A glycine flanked by serines marked the site on the target, a DUF4595 domain-containing protein from Bacteroidota. It lay in a strand that paired, backbone to backbone, with the fifth strand of a 90-residue minibinder, whose second helix met nearby aromatic and charged target residues. All structures and binding effects described here came from computation, not experiment.

Target sequence: MNNLLTIVLLIKVATACGQTSSDKQKIADFKNDFLDKVEMYRPDTLKIDTLTFVREKYPNVRLVKTFTKNRNVVLYDYYYNGTTQLESTFTYDTLEKPIGITKKYTEKGVLEYSQDYDNGEWIVYNKKEYPFYDLQNKMKVKADSLISKMYGQSFLKNNTVWSVGGSYIYNETESGNWTDKFKKKPTKFLFRYDVKLDKDNRYDDLIEFELDANGNYIPNEYEAIFGFENVPDNLKGSFKLTFEYAIKQAKQLGLIENDTTKAVGILRWENFKKPELINGQFRFYVTISTKTIENIVPNGRSSRTTKYEVYSFNPWTGEFIEKKKMKSIYSWEKMSGSGTGLIPDNE

Starting binder sequence: MKLVRKRNPRAGIIYDYKAEGATEEDIRELREKAREIQKEFPEKFRVVLWVPFNGKLVFLIVFIRNLPEPEREREIRYLERRGIVEQFYA

Predicted complex (target, then binder):
């Protein structure tokens, strides 16, 4: 264990924070003293000024969450088990959107890679430990080209962010995250792109597809569920619809909000099996709940059905398409719960 | 039932079970498996049975806590938009 090096690093971090020296030491001790003071599954809290720190311990997980003033960001710091060495960092805004740069370190504190959530770039600093980095980057270029061909280059640039953490690599004997260290050359590459209505929206949906080692598309076994197969040739390019415009139009069409029911916007790959629809398409829904029905069964499976009026828009043009009825069904018992999400309500 | 084991590396584990043409009995068996796994990994993990709306496959997915909570919740929302999701709790 490199206790002296770890202590020096923690002192440097505390000094850089601009807090009182007593506060810096309390924070450093809180982050450093995981060994005997944090019970498994029992979070511990430290409040200093406007910051709140929560440390959590689970099998193979040591985590410190930092909540900033007014909770406008939350930092997630993961530590190597049995040490005070930082492993990785993540930052999320108030909409749970990942922001900024995520970093991964070795057990000796050497930066291995970073990912920029604003542009999706994955940068490896220790290429000897990532012998397939160049191959993976080549496949990323091919994946970008396929998205551009399918949806247009402006869509790729403005409405997608590549999700390194949602992307996987495989070979005959191994499977892993895009960022895992593989022993043998990957032969299959799964790409995820998060899809957003505009720059300020959270990620509402995604596109997912696989390439082989030559960069050729592999049809998935789910048949056009992941926003890639059977995309119509028309209506490509950046989304033009804004949430503000969509909700204004929905209100003009009869949507009524009140103190307890507010409109919710959802970008959705619409892929319900209908005789007349063989292709999925992205839609933007402005939804409002209209009725909730509960059936409570004390020693059995209870359910809650929420019914919605849904105003559906073309996200490329902003055109209103239809008003329809949808529902969501959640059912539960003591040890499990099941949900459908929004589905058609034809009754 | 034909089970296809596939590791889900995004969750940090562990395996997918794919059941092409799953019967009600197959789904009950997968629920029992899910409950066994959830007991081994208490409430801070997420075990999920996912049935895509096309109905051809059934998945058993295990999420572990090395994935930040917002990312796990986003994964579950994504699945729920494309199928029925059953989550298992301790």
């Amino acid at each position: 264990m490199n206790n002296l090096l770890t202590i020096v690093l923690l002192i440097k971090v505390a000094t850089a924070c601009g807090q009182t020296s007593s506060d810096k030491q309390k924070i450093a001790d809180f982050k450093n003293d995981f060994l005997d003071k944090v019970e498994m599954y029992r979070p511990d809290t430290l409040k200093i000024d406007t910051l709140t720190f929560v440390r959590e311990k689970y099998p193979n997980v040591r985590l410190v969450k930092t909540f900033t003033k007014n909770r406008n960001v939350v930092l997630y710091d993961y530590y190597y088990n049995g040490t005070t060495q930082l492993e990785s960092t993540f930052t999320y805004d108030t909409l749970e959107k990942p922001i900024g740069i995520t970093k991964k370190y070795t057990e000796k504190g050497v930066l291995e890679y970073s990912q920029d959530y604003d542009n999706g770039e994955w940068i490896v600093y220790n290429k000897k430990e990532y012998p397939f980095y160049d191959l993976q980057n080549k496949m990323k270029v091919k994946a970008d080209s396929l998205i551009s061909k399918m949806y247009g280059q402006s869509f790729l640039k403005n409405n997608t962010v590549w999700s390194v953490g949602g992307s996987y690599i495989y070979n005959e004997t191994e499977s892993g995250n895009w960022t895992d260290k593989f022993k043998k050359k990957p032969t299959k590459f799964l790409f995820r792109y998060d899809v957003k209505l505009d720059k300020d929206n959270r990620y509402d949906d995604l596109i997912e597809f696989e390439l082989d080692a030559n960069g050729n598309y592999i049809p998935n076994e789910y048949e056009a569920i992941f926003g890639f197969e059977n995309v119509p040739d028309n209506l490509k390019g950046s989304f033009k619809l804004t949430f503000e415009y969509a909700i204004k139009q929905a209100k003009q069409l009869g949507l009524i909000e009140n103190d307890t029911t507010k409109a919710v916007g959802i970008l959705r790959w619409e892929n319900f099996k209908k005789p007349e629809l063989i292709n999925g398409q992205f839609r933007f829904y402005v939804t409002i709940s209209t009725k909730t029905i509960e059936n409570i069964v004390p020693n059995g499976r209870s359910s809650r059905t929420t019914k919605y009026e849904v105003y559906s828009f073309n996200p490329w043009t902003g055109e209103f398409i239809e008003k329809k009825k949808m529902k969501s069904i959640y059912s539960w018992e003591k040890m499990s719960g099941s949900g459908t999400g929004l589905i058609p309500d034809n009754e | 039932m034909k089970l296809v084991r596939k590791r889900n590396p995004r969750a940090g584990i562990i395996y997918d079970y794919k059941a092409e043409g799953a019967t009600e009995e197959d789904i009950r068996e997968l629920r029992e498996k899910a409950r066994e796994i959830q007991k081994e990994f208490p409430e801070k993990f997420r075990v999920v049975l996912w049935v895509p709306f096309n109905g051809k496959l059934v998945f058993l997915i295990v999420f572990i806590r090395n994935l930040p909570e917002p990312e796990r919740e986003r994964e579950i929302r994504y699945l729920e938009r494309r199928g029925i999701v059953e989550q298992f709790y301790a």

The V85Y swap left predicted affinity essentially unchanged. In the binder's fifth strand, tyrosine kept valine's main-chain hydrogen bond to target Gly339, rested against that glycine and added a backbone hydrogen bond to target Ser338. Binder Arg82 lost contact with target Ile225. The starting sequence remained the working design.

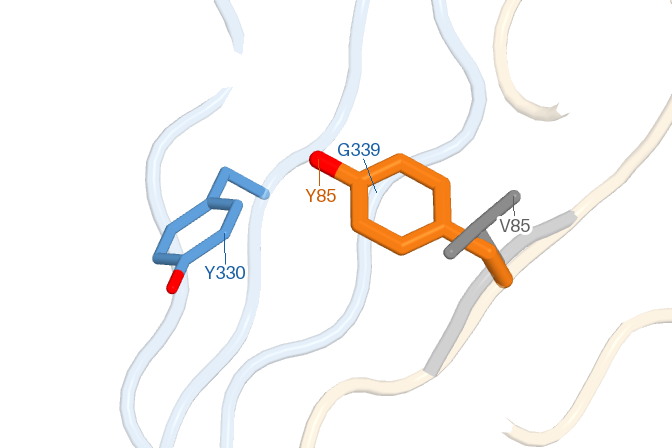
V85Y beside target Tyr330 and Gly339, with the old side chain gray, the new one orange and target residues blue. Each close-up shows one of several predicted models, with close polar atoms joined by dashes; the text counts only contacts that most of the models share.

With K18V, computed binding went down sharply. Lys18, in the binder's second strand, had formed a salt bridge with target Glu221, which a short, uncharged valine cannot do. The mutant could not be placed reliably on the target, so the missing charge pair was only a plausible cause.

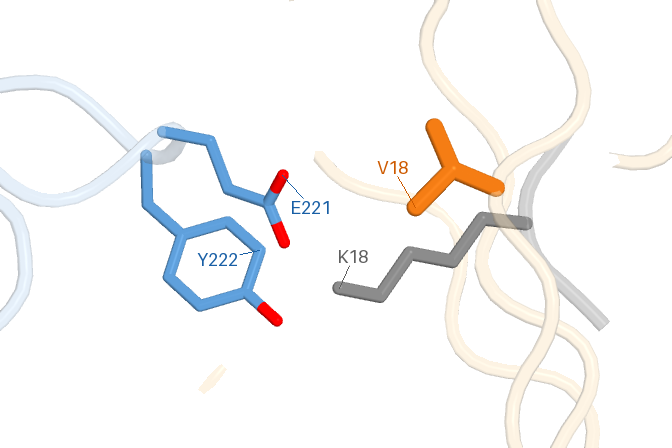
K18V overlaid on the working design's pose, near target Glu221 and Tyr222.

Predicted affinity decreased for R10S/W50Y/Q87E. In a binder loop, Arg10 had hydrogen-bonded to target Gly165 and Asn177, whereas serine merely leaned on Asn177. Binder position 50 lost a faint contact with target Phe226, while Glu87 preserved the backbone pairing with target Gly337. Packing against target Tyr222 and Ile225 also disappeared, and no single swap could be blamed.

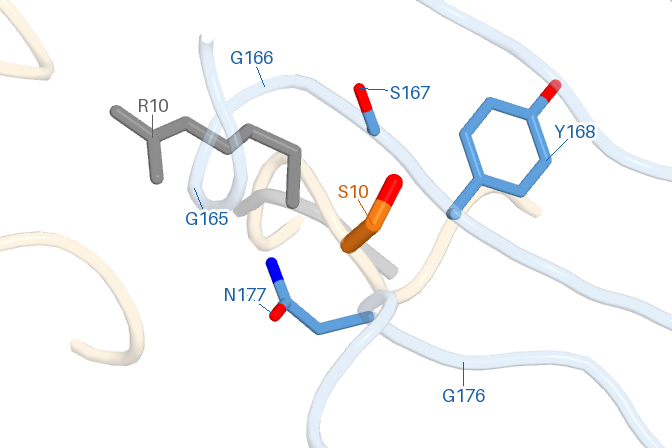
R10S with target Gly165, Tyr168 and Asn177.

F59Y made no appreciable difference to computed binding. Phe59, in the binder's fourth strand, had rested against target Tyr222; tyrosine instead contacted and hydrogen-bonded to target Glu223. One interaction seemingly replaced another of similar worth, and the swap was not kept.

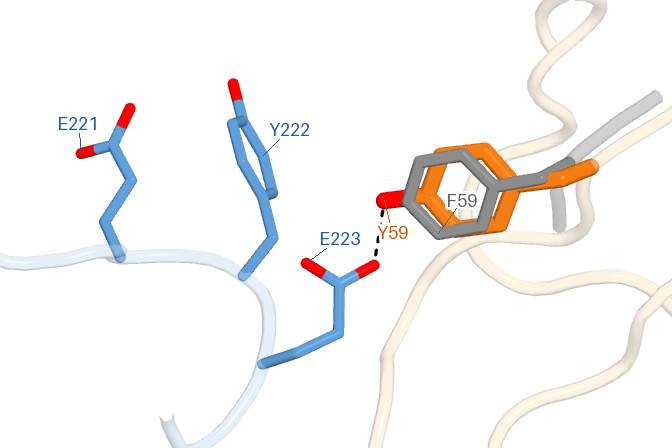
F59Y with target Glu221, Tyr222 and Glu223.

E75Y brought a large decrease in predicted affinity. Glu75, on the binder's second helix, had made a salt bridge with target Arg192. No dependable binding arrangement emerged for the mutant, perhaps because tyrosine removed the complementary charge, added too much bulk, or both.

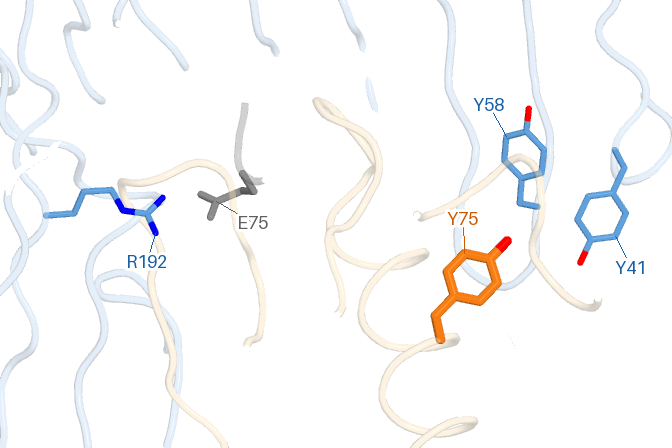
E75Y overlaid on the working design's pose, near target Tyr41, Tyr58 and Arg192.

For F53L/F59Y/P70D, computed binding went down steeply. Pro70, early in the binder's second helix, had nestled against target Tyr76, Tyr92 and Glu96; aspartate only grazed Glu96 and probably suited this aromatic, acidic patch poorly. The binder shifted, with position 53 leaving target Phe272 and Ile343, position 59 losing steady contact, and Glu69 parting from target Lys65. Because F59Y alone had been neutral, suspicion fell on the other swaps or the combination.

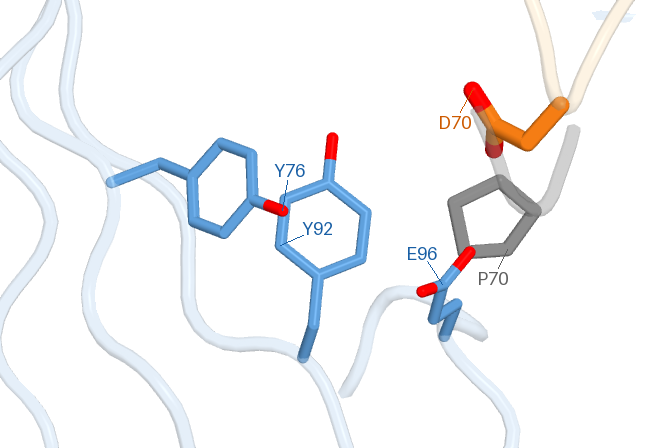
P70D with target Tyr76, Tyr92 and Glu96.

The R10M/K44Q/P52I mutant showed greatly decreased predicted affinity. Binder Arg10 had bonded to target Gly165 and Asn177, Lys44 had lain against target Tyr58, and Pro52 had brushed target Ile225. The swaps removed positive charges from loops and a proline from the third strand, but the modelled complex was too uncertain to show what mattered.

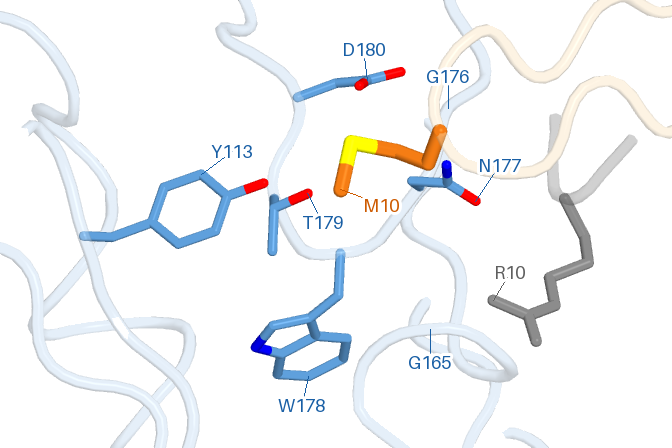
R10M overlaid on the working design's pose, near target Gly165, Asn177 and Trp178.

After N54R/E86L/Q87S, computed binding went far down. In the binder's fifth strand, Glu86 had formed a salt bridge with target Arg301 and a hydrogen bond with Ser336, polar roles that leucine's side chain cannot fill. Binder Asn54 and Gln87 had made backbone hydrogen bonds with target Lys273 and Gly337, respectively. Losing Glu86 was a reasonable explanation, though it was not isolated and the mutant had no trustworthy placement.

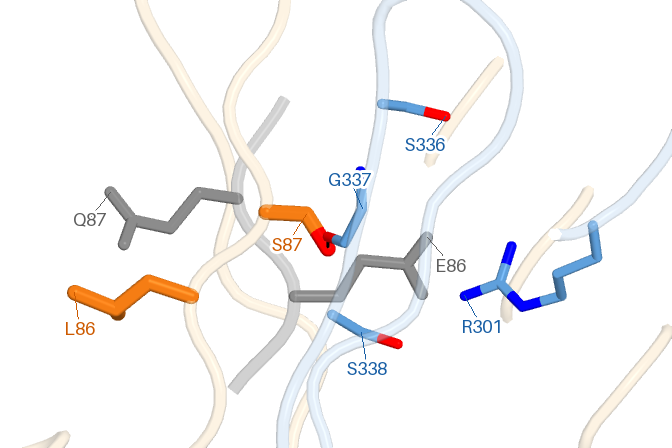
E86L/Q87S with target Arg301, Ser336, Gly337 and Ser338.

Predicted affinity held about steady with R65K. Arg65, in a binder loop, had only skimmed target Val61, and lysine made no lasting contact. Keeping the charge at so peripheral a position probably disturbed little. The working design was still the starting sequence.

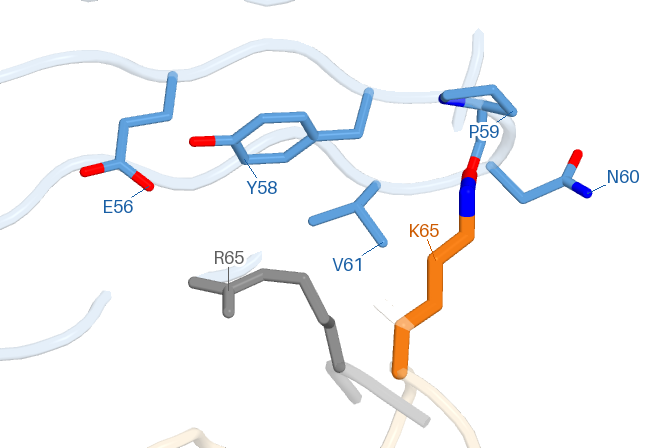
R65K with target Glu56, Tyr58 and Val61.

R77Y left computed binding about level and was not retained. On the binder's second helix, arginine had lightly touched target Glu96, and tyrosine met target Asp204 just as lightly. Neither side chain appeared to contribute much in this background.

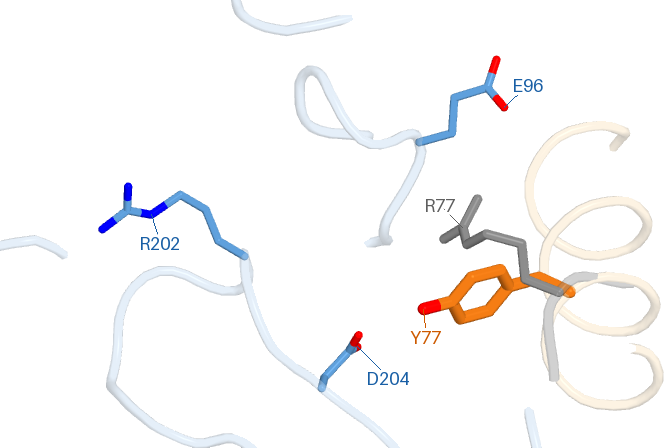
R77Y with target Glu96, Arg202 and Asp204.

With P9V, predicted affinity increased. Valine kept this binder loop against target Tyr168 but lost proline's backbone hydrogen bond to target Asn177. Binder Asn8 gained a backbone hydrogen bond to target Ser175, and binder Arg31 a salt bridge with target Glu333. Releasing proline's backbone constraint may have let the loop settle more favorably. This mutant became the working design.

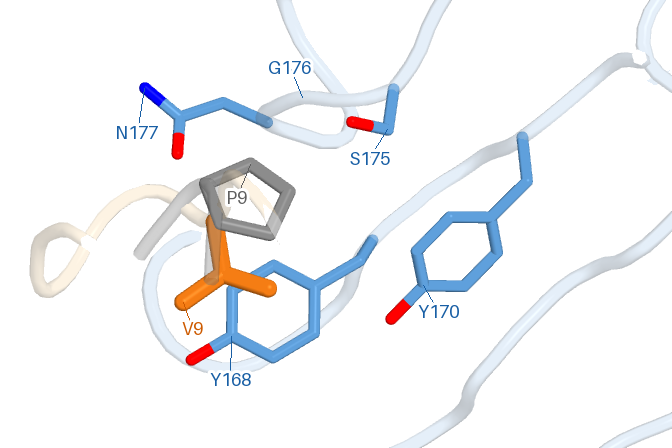
P9V with target Tyr168, Ser175 and Asn177.

Computed binding went up when F59H/E80Q/I84T was added. On the binder's second helix, Glu80 had made only glancing contact with target Thr340 and Gly341 in the working design; glutamine packed against Thr340 and paired its backbone with Gly341. Binder His59 traded packing on target Tyr222 for a hydrogen bond to Glu223, while binder Thr84 sat more loosely on target Thr340 than isoleucine had. The closer fit at position 80 may have outweighed contacts lost elsewhere, but no swap was tested alone. All were carried forward.

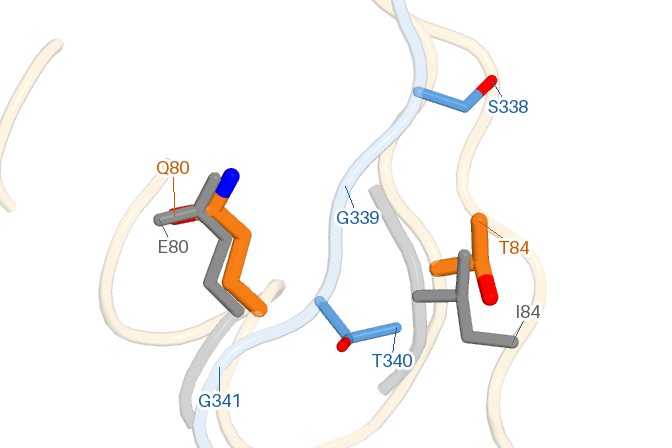
E80Q/I84T with target Ser338, Gly339, Thr340 and Gly341.

Q80K had no clear effect on predicted affinity. Lysine retained the packing on target Thr340 and the backbone bond to Gly341, and also reached Gly339. New contacts elsewhere, including a salt bridge from binder Arg77 to target Asp204, brought no evident benefit. Either long side chain seemed to serve, and the working design kept Gln80.

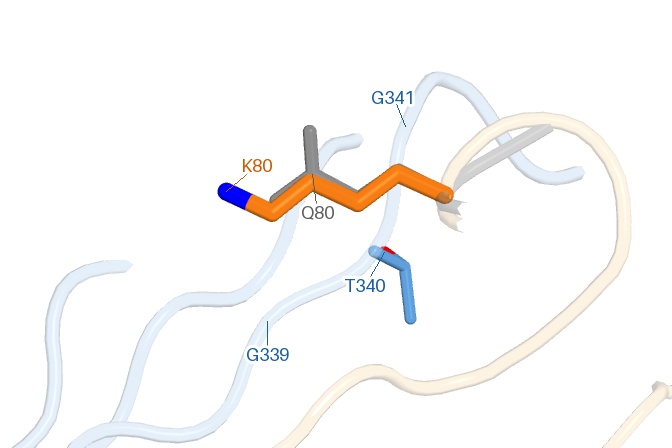
Q80K with target Gly339, Thr340 and Gly341.

R31Y/R82I/Q87S sent computed binding down. On the binder's second helix, Ile82 still touched target Phe226 but lacked arginine's salt bridge to Asp205. On the first helix, Tyr31 gave up the bridge to target Glu333. Binder Ser87 maintained the backbone pairing with target Gly337, so the lost charge pairs were the likelier cause, although their shares could not be separated.

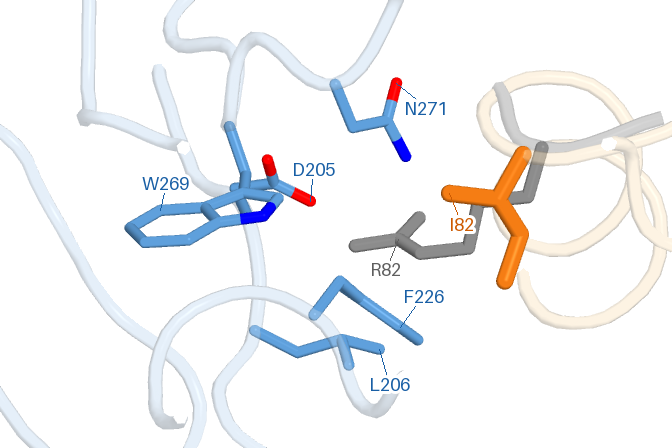
R82I with target Asp205, Leu206 and Phe226.

The best design overall carried P9V/F59H/E80Q/I84T. Its predicted affinity was far above that of the starting binder, and its interface was modelled with confidence.

Final binder sequence: MKLVRKRNVRAGIIYDYKAEGATEEDIRELREKAREIQKEFPEKFRVVLWVPFNGKLVHLIVFIRNLPEPEREREIRYLQRRGTVEQFYA

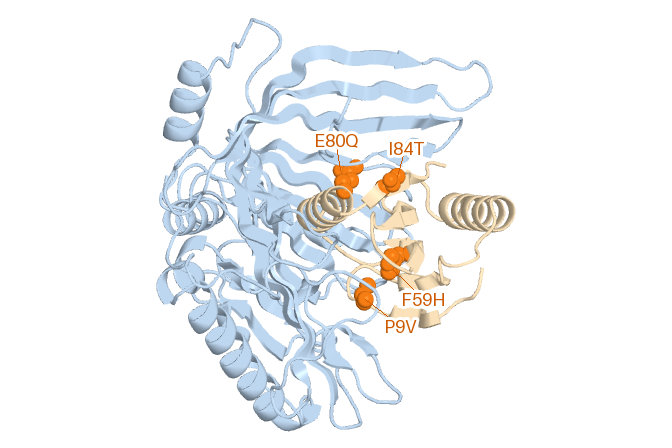
The final complex, with the target pale blue, the binder pale orange and side chains that differ from the start as orange spheres.

The predictions favored a binder whose positions 85, 87 and 89 paired through the backbone with target Gly339, Gly337 and Met335, with glutamine or lysine at 80 extending the pairing to Gly341. Binder Pro68 and Pro70 covered the target's aromatic patch around Tyr76 and Tyr92. Valine was preferred to proline at binder position 9, while 59 accommodated different aromatic rings beside target Tyr222 and Glu223.

Complementary charges were also favored, most clearly binder Lys18 and Glu75, which faced target Glu221 and Arg192 in the starting model, although the Lys18 bridge was absent from the final one. Support for binder Arg31, Arg82, Glu86 and the loop residue Arg10 came only from combined swaps. The models argued against replacing these charged residues with uncharged ones and, more tentatively, against an acid at position 70.